Client: The target is a DNA-binding response regulator from Calditrichota, possibly just one domain of it.

Target sequence: MALVLQIHASMNQPLLKKKRILVIDPDHDFCKSVSLFLEENYSVDIRKGLDYIDHTIILKKIDLLIIEADFADKNLVDLLKRLKENHGNLKILIMYTYFPSDHEIERQIGKGVDDMIAKPFDVYLLKKKVDKLLTPIKNA

Starting minibinder: MTFKEAMEKAAEYRKRFDEVLADESLSDKEKVKELRKLLKEFEKEMKEFMKKNPSIELIHDPAELKSVVKRAERRVARQ

This is the structural model for those sequences.
């Protein structure tokens, strides 16, 4: 009886409704690696690019967007701002690769999102950031 | 040979990647060349660990380093 209750309680919290993550990166193998790592706790979809992103967020009920800043430019800054405005509960985590000449635009990108993570990173750091963004703050 | 040693090796290569990326004396093409070299070295070392520990989640770190190389390659290709 007690063992069954412990298993049931554990299953209920992570299995009742998994948060949904959309990973966007032009590197498919990387997306697969991230997806496999996160699928234990989350429902994960992967895409190579930005086509139909608003439709996908709505249809798939995406809670977290993890996106590679492959074109670190003003267009990306504007897109991220629009996504946050149009999808009020959406969290956005930017993956980026540091190049010194991109520092200023990367700083601007960071202002419009919930978190950033620099590649190369270990996957446990990614998991920690994802968990923090998707874990509800409880009233204790 | 252990999981901890494999993670420490991955962290060492991530730091070396960071140093190459931040090195302003290297052109973007030179950075790609250096990162490719580092990736091949890392993959060789990790093959030995992966043979002995096929179920360890550390296998995702090589894909992440490779992703950095591909990103740097796309940057050069667009110049």
């Amino acid at each position: 009886m007690a063992l069954v209750l412990q298993i049931h309680a554990s299953m209920n919290q992570p299995l009742l409704k998994k948060k949904r993550i959309l990973v966007i990166d032009p590197d498919h193998d990387f997306c697969k690696s991230v997806s496999l790592f996160l699928e234990e706790n989350y429902s994960v979809d992967i895409r190579k690019g930005l086509d139909y992103i608003d439709h996908t967020i709505i249809l798939k009920k995406i809670d977290l967007l993890i996106i590679e800043a492959d074109f670190a430019d003003k267009n990306l800054v504007d897109l991220l701002k629009r996504l946050k405005e149009n999808h009020g509960n959406l969290k956005i985590l930017i993956m980026y690769t540091y190049f010194p000449s991109d520092h200023e635009i990367e700083r601007q990108i960071g202002k419009g999102v919930d978190d950033m993570i620099a590649k190369p990173f270990d996957v446990y750091l990614l998991k920690k950031k994802v968990d923090k963004l998707l874990t509800p703050i409880k009233n204790a | 040979m252990t999981f901890k040693e494999a993670m420490e090796k991955a962290a060492e290569y991530r730091k070396r990647f960071d140093e190459v990326l931040a090195d302003e004396s290297l052109s973007d093409k030179e950075k790609v060349k250096e990162l490719r070299k580092l990736l091949k070295e890392f993959e060789k070392e990790m093959k030995e660990f992966m043979k002995k520990n096929p179920s360890i989640e550390l296998i995702h770190d090589p894909a992440e380093l490779k992703s950095v190389v591909k990103r740097a390659e796309r940057r050069v290709a667009r110049q």

Consultant: Every structure and binding outcome here is a prediction, with no experimental measurement behind it.

Client: The binder's M7 rests against the target's Y124, and its R78 forms a salt bridge with the target's D70. Would ordering M7->K with R78->S give me a better binder?

Consultant: Yes, a better one is predicted, and it becomes the best design so far. Neither new residue keeps a steady contact, but the binder's I56 now meets the target's L36 and F37, and its E57 hydrogen-bonds to the target's Y124. Those gains may outweigh the losses, though neither mutation can take the credit alone.

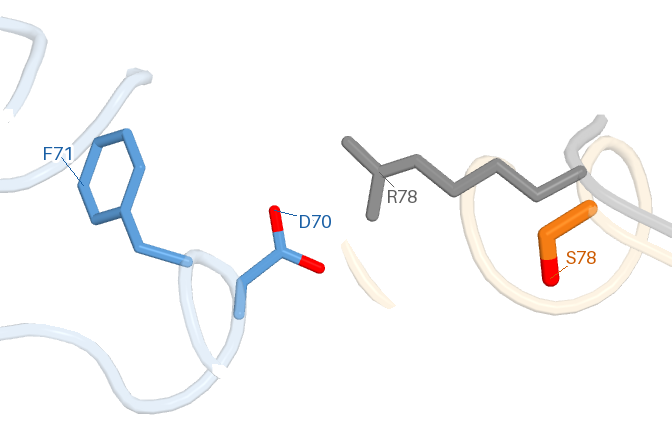
R78->S near the target's D70 and F71, with the old side chain gray, the new one orange and target residues blue. Only one of the repeated predictions is pictured each time, with dashes for its possible hydrogen bonds; the text goes by what most predictions agree on, which may be fewer bonds.

Client: Neither D61 nor S78 has a steady target contact. Are D61->E and S78->R predicted to bring about stronger binding?

Consultant: No, predicted binding about matches the best design so far, which stays. E61 makes no lasting contact, and R78 only grazes the target's A72 without recovering its salt bridge. Both positions appear peripheral.

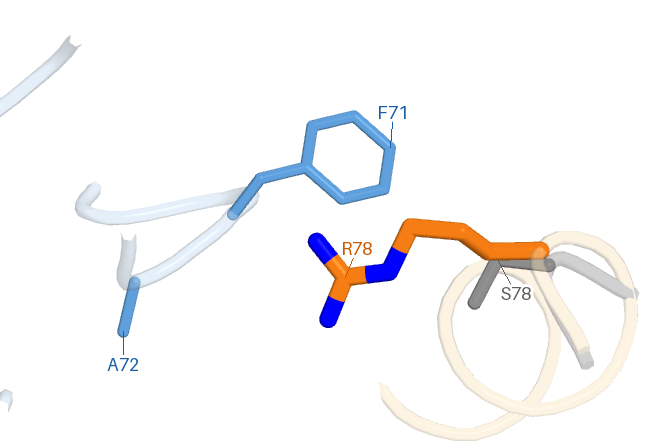
S78->R beside the target's F71 and A72.

Client: E64 touches the target's F30, K119, P120 and F121, hydrogen-bonding to the F121 backbone. S67 touches the target's F30 and hydrogen-bonds to its K119. Hypothetically, would E64->K with S67->R make predicted binding worse or better?

Consultant: Far worse in the prediction, with no reliable placement of the binder. Two long, positive side chains beside the target's K119 could cause both repulsion and crowding.

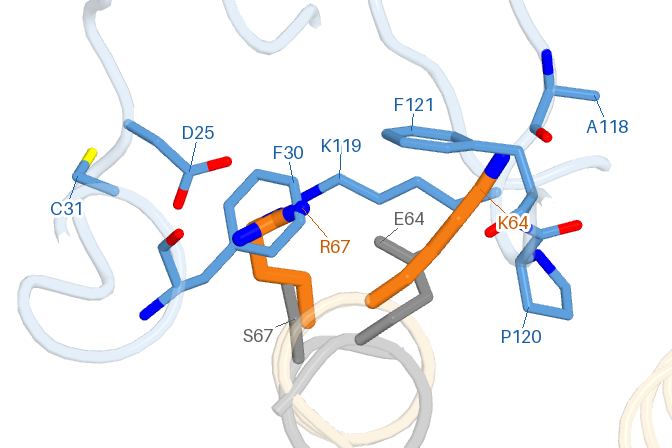
E64->K and S67->R overlaid on the earlier pose, near the target's F30, K119, P120 and F121.

Client: Would ordering I56->F, E57->L, L65->F and R71->A improve my binder? On the target, I56 touches L36 and F37, E57 bonds to Y124, L65 touches P120, and R71 lies against T97 and F99 while pairing with D70.

Consultant: No, the mutant is predicted to be far worse. F56 and L57 lose their contacts, F65 keeps the target's P120, and A71 keeps only its T97. The binder's R14 also loses a salt bridge to the target's D122. Giving up so many polar links probably hurts.

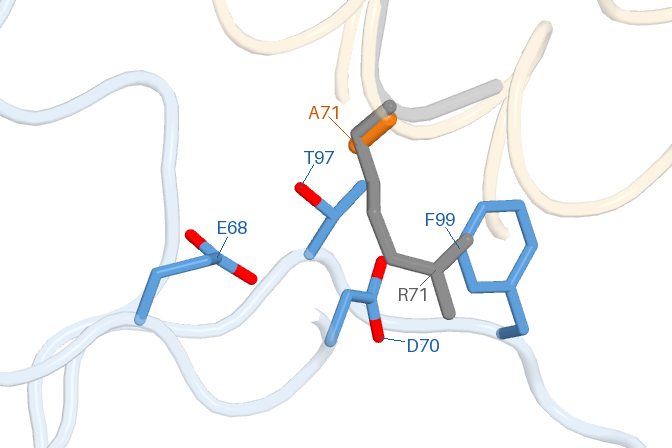
R71->A with the target's E68, D70, T97 and F99.

Client: R14 lies along the target's P120 and F121 and pairs with its D122. R75 touches the target's F99, hydrogen-bonds to S101 and pairs with D102. Do R14->N and R75->E strengthen the modelled binding?

Consultant: No, predicted binding weakens sharply, and no dependable complex emerges. Both salt bridges are forfeited, and E75 would face an acidic partner, which likely explains it.

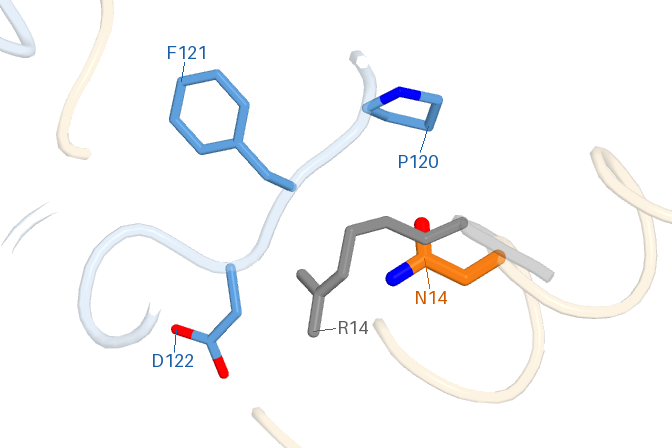
R14->N overlaid on the earlier pose, beside the target's P120, F121 and D122.

Client: Would E57->S, E64->I, L65->A and A72->Q make things worse or better? E57 bonds to the target's Y124 and E64 to its F121 backbone, while L65 touches its P120 and A72 brushes its F99.

Consultant: Much worse, by prediction. I64 still touches the target's F30, P120 and F121, but its side chain cannot hydrogen-bond. S57 and A65 hardly reach their partners, and Q72 has no steady one. Several modest losses seem to add up.

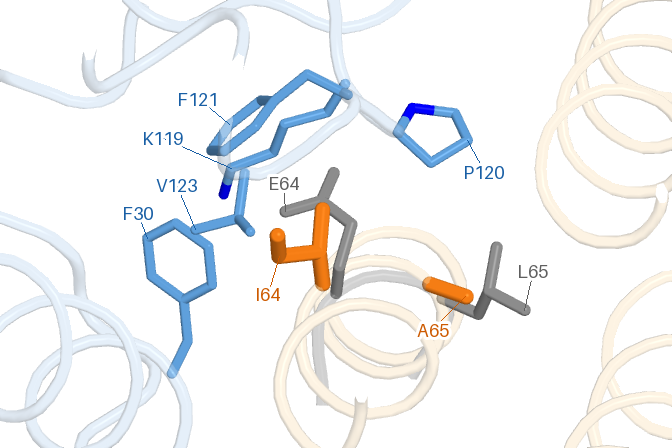
E64->I and L65->A near the target's F30, K119, P120 and F121.

Client: F17 rests on the target's P120, and E64 bonds to the neighboring F121 backbone. Would ordering F17->H with E64->R get me a better binder?

Consultant: No, a far worse one is expected, with no trustworthy binding arrangement. Position 64 again turns positive near the target's K119, a plausible cause, although histidine also offers the proline a more polar partner.

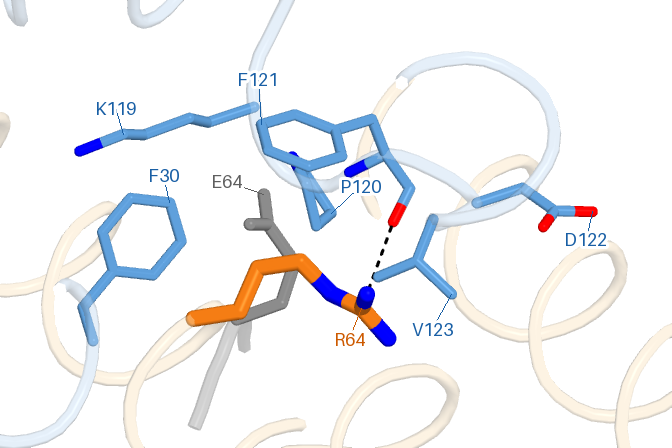
E64->R with the target's F30 and K119 through V123.

Client: Are E24->D, I56->A, E57->D and R71->L expected to bring stronger binding? On the target, E24 touches P100, I56 touches L36 and F37, E57 bonds to Y124, and R71 pairs with D70.

Consultant: No, modelled binding is much weaker, and the binder sits differently. The three shortened residues have no steady contacts, and L71 lands on the target's H55. Losing reach and a salt bridge together may unseat the original arrangement.

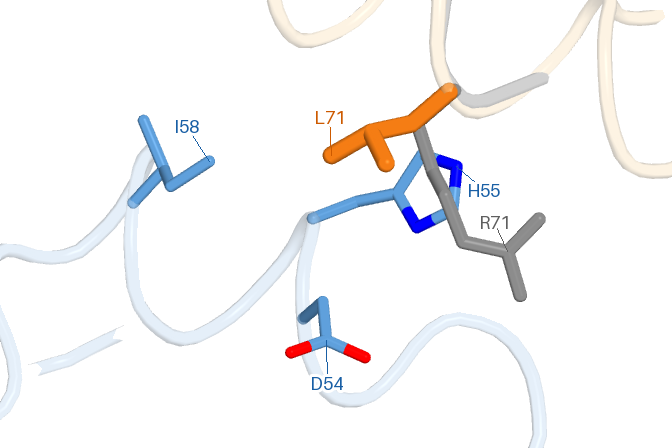
R71->L, with the old binder overlaid on the mutant's pose, near the target's D54, H55 and I58.

Client: Would K7->R, D18->R, I56->L and E64->M be worse or better? K7 has no steady contact, D18 skims the target's K119 and P120, I56 touches its L36 and F37, and E64 bonds to its F121 backbone.

Consultant: Neither, according to the prediction, so the best design so far stands. R7 stays unengaged and L56 loses contact. M64 keeps the target's F30, P120 and F121 without the hydrogen bond, while R18 gains one to the P120 backbone. Gains may offset losses, and position 64 apparently need not be acidic in this combination.

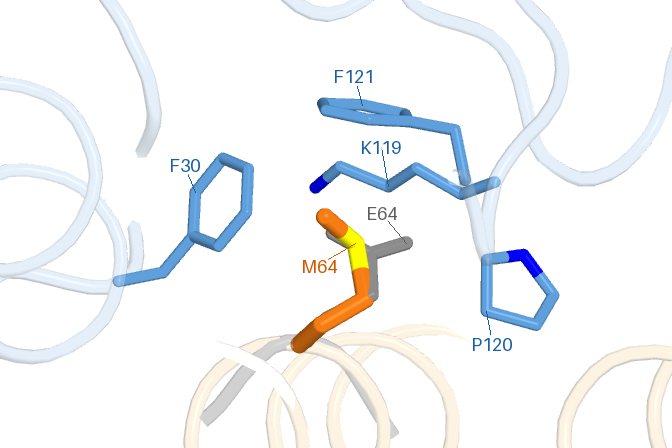
E64->M among the target's F30, K119, P120 and F121.

Client: Should I order R14->L, L21->E, R71->H and A72->V for a better binder? R14 and R71 pair with the target's D122 and D70, L21 touches its T97 and F99, and A72 brushes that F99.

Consultant: No, this mutant is predicted to be far worse, and its position on the target is uncertain. Removing two salt bridges and putting a charge beside an aromatic ring probably overwhelms anything valine contributes.

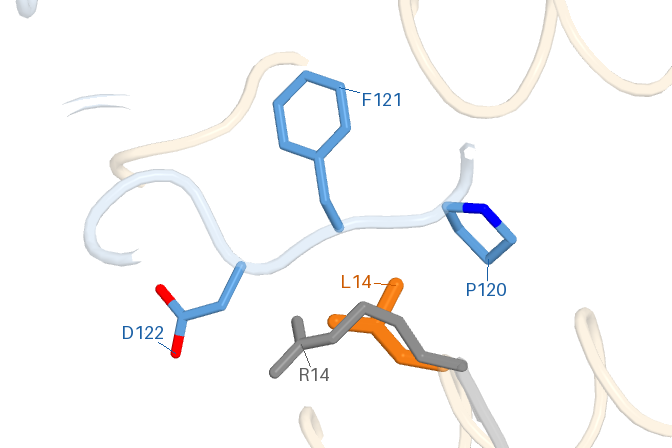
R14->L overlaid on the earlier pose, by the target's P120, F121 and D122.

Client: Are I56->P, H60->F, D61->E and A72->V predicted to produce stronger binding? On the target, I56 touches L36 and F37, H60 touches F30, F121 and V123 and hydrogen-bonds to S33, and A72 grazes F99. D61 has no steady partner.

Consultant: Yes, stronger binding is predicted, and this becomes the best design so far. F60 gives up the hydrogen bond but nestles among the target's F30, S33, V34, F121 and V123. V72 makes fuller contact with the target's F99, P56 keeps both partners, and E61 stays unengaged. Better filling of hydrophobic surfaces is the likely reason, though no mutation is isolated.

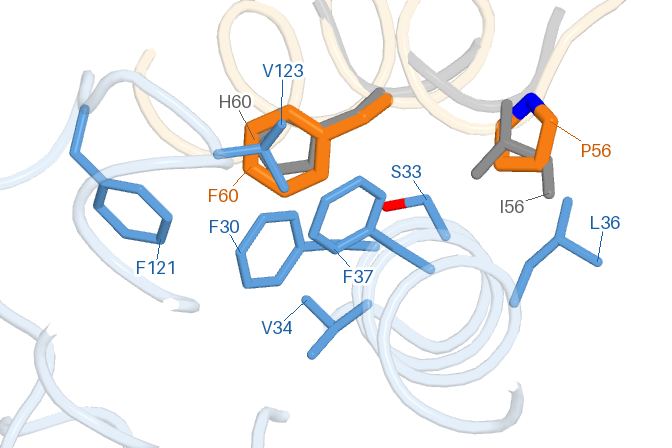
H60->F and I56->P against the target's F30, S33, V34, L36, F37, F121 and V123.

Client: Hypothetically, would K7->R, A63->K, E64->D and V68->F hurt or help? On the target, K7 skims Y124, A63 skims D29, F30 and S33, E64 bonds to the F121 backbone, and V68 touches K119 and P120.

Consultant: They are predicted to hurt greatly, and the binder shifts. K63 pairs with the target's D25 and E68, D64 sits near that same acidic E68, and F68 moves to the target's Y98 and P100. R7 bonds to the target's backbone at A118 and P120. A shorter residue 64 and a bulkier 68 may no longer fit the original site.

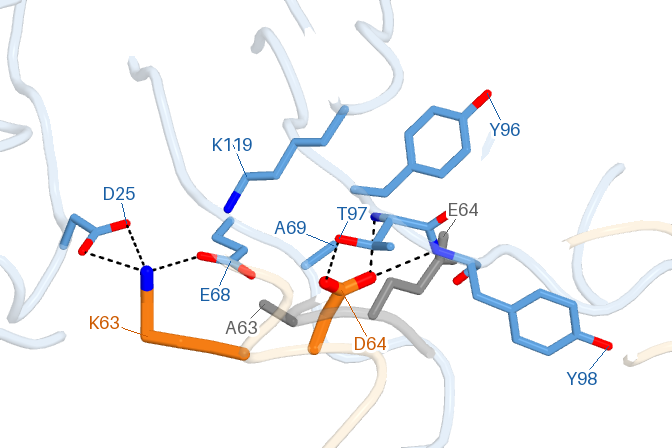
E64->D and A63->K, with the old binder overlaid on the mutant's pose, near the target's D25, E68, T97 and Y98.

Client: Would ordering R14->K, F17->I, D18->F and V68->Q be an upgrade? All four lie by the target's P120, D18 only lightly, and R14 pairs with its D122.

Consultant: No, a worse binder is predicted. K14 bonds to the target's F121 backbone but misses D122. I17 keeps the target's P120, F18 reaches its Y98, and Q68 bonds to its T97 and K119 while leaving P120. Positive charge alone may not replace arginine's reach and geometry.

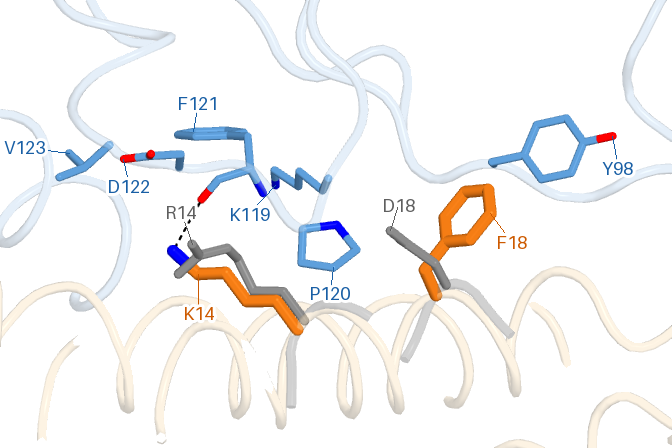
R14->K and D18->F near the target's Y98, P120, F121 and D122.

Client: Do R14->W, D18->Y, S67->Y and R75->Y tighten the computed binding? The arginines pair with the target's D122 and D102, D18 skims its K119 and P120, and S67 touches its D27 and F30 and bonds to K119.

Consultant: No, predicted binding falls steeply, with no credible docking. The rings cannot replace the salt bridges, and tyrosine may be too large for the serine's space.

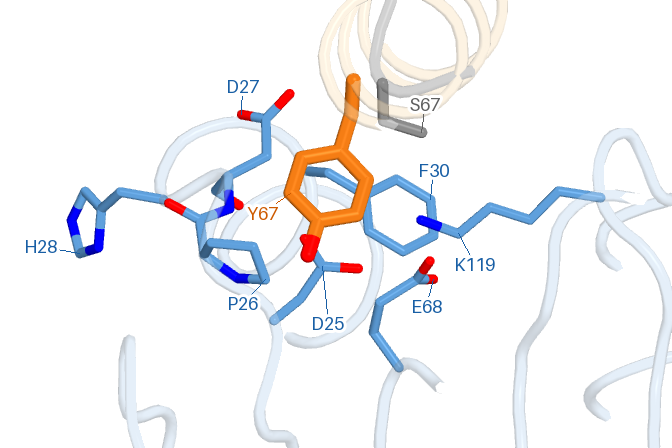
S67->Y overlaid on the earlier pose, near the target's D27, F30 and K119.

Client: Would R14->E, F17->V, L21->Y and I59->Y make it worse or better? On the target, R14 pairs with D122, F17 touches P120, L21 touches T97, and I59 grazes L36.

Consultant: Far worse, the prediction says, and it cannot settle where the binder sits. E14 would put like charges together at the target's D122, a likely problem, though the other mutations may contribute.

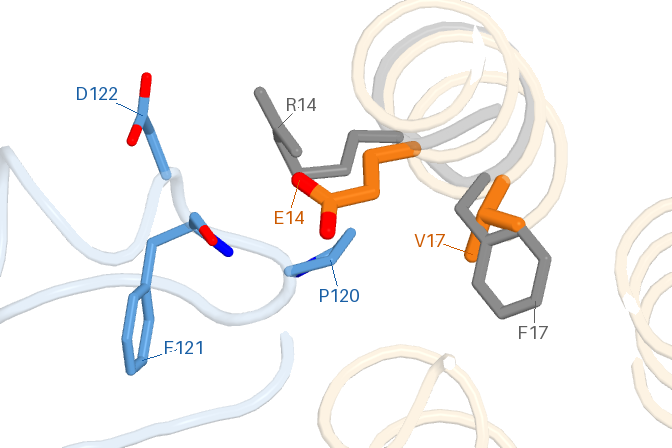
R14->E and F17->V overlaid on the earlier pose, by the target's P120, F121 and D122.

Client: F17 and L65 both touch the target's P120, I59 grazes its L36, and V72 meets its F99. Would ordering F17->N, I59->V, L65->M and V72->A get me something better?

Consultant: No, something worse is expected. N17 still touches the proline, but V59 and M65 have no steady contacts, and A72 only brushes the target's F99. The binder's R71 also loses its salt bridge to the target's E68. Thinner hydrophobic coverage is a reasonable explanation.

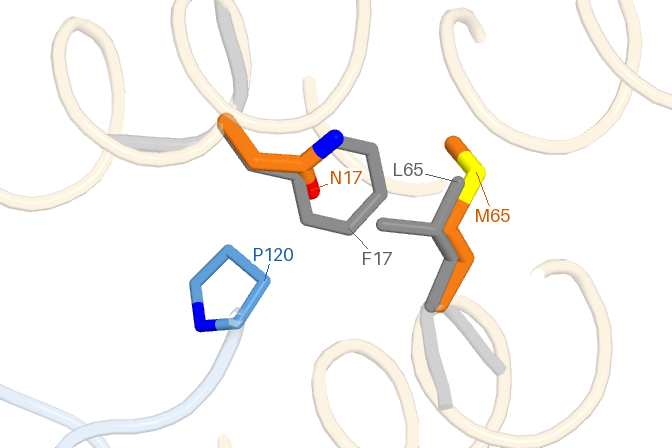
F17->N and L65->M around the target's P120.

Client: E57 touches the target's F37 and hydrogen-bonds to its Y124, while A63 skims its D29, F30 and S33. Are E57->K and A63->D expected to bring stronger binding?

Consultant: No, computed binding is far weaker, with no convincing placement. Lysine cannot accept the tyrosine's hydrogen bond, and D63 would sit near the target's acidic D29. Either could be responsible.

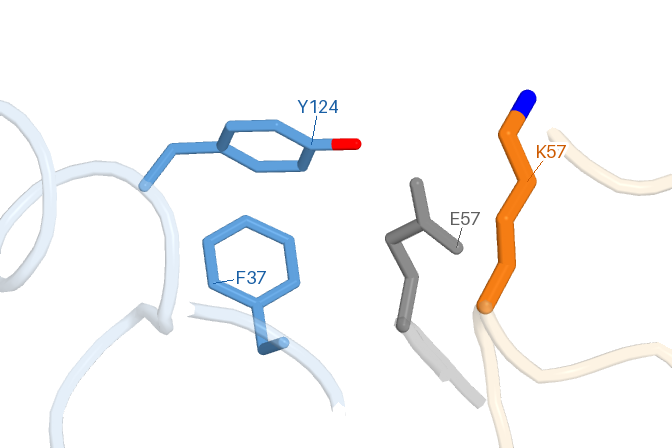
E57->K overlaid on the earlier pose, beside the target's F37 and Y124.

Client: Would L38->I, P56->L, R71->K and V72->L be worse or better? L38 has no steady target contact. On the target, P56 touches L36 and F37, R71 pairs with E68 and D70, and V72 meets F99.

Consultant: Much worse in the prediction. I38 stays unengaged, and L56 and L72 keep their partners. K71 pairs with the target's E68 but no longer D70, and the binder's R14 loses the target's D122. Those lost salt bridges may matter, but the contacts don't fully explain so large a drop.

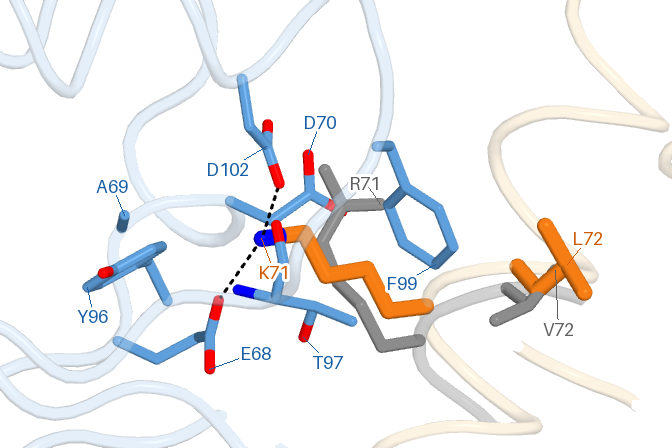
R71->K and V72->L near the target's E68, D70, T97 and F99.

Client: Which design is best overall?

Consultant: The one carrying M7->K, I56->P, H60->F, D61->E, A72->V and R78->S. It is predicted to bind far better than the start, with a confidently modelled interface.

Its sequence is: MTFKEAKEKAAEYRKRFDEVLADESLSDKEKVKELRKLLKEFEKEMKEFMKKNPSPELIFEPAELKSVVKRVERRVASQ

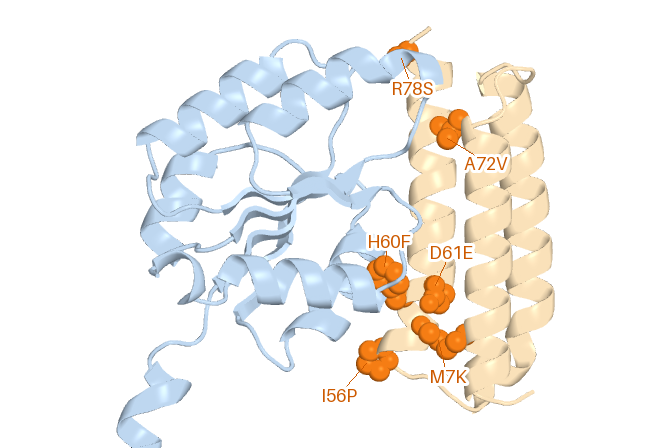
The whole final complex, with the target pale blue, the binder pale orange and side chains that differ from the start as orange spheres.

Client: What does this target want from a binder?

Consultant: The predictions favor a hydrophobic center flanked by salt bridges, though mutations always came in groups, so each preference is an inference.

In the center, they favor an aromatic residue at binder position 60, against the target's F30, V34, F121 and V123. The binder's F17, L65 and V68 cover the target's P120, its V72 meets the target's F99, and its P56 meets the target's L36 and F37.

Around these, they favor arginines at binder positions 14, 71 and 75, facing the target's D122, E68 and D70, and D102 respectively. Every mutant replacing one fares worse, even with lysine. Glutamate suits position 57, by the target's Y124, and position 64, by its F121 backbone, although methionine at 64 is tolerated in one combination. A small serine suits 67, while 61 and 78 seem permissive.

The predictions argue against positive charge at binder positions 57 and 64, acids at 14, 63 and 75, bulky residues at 67 and 68, and trimming the side chains that cover the target's P120 and F99.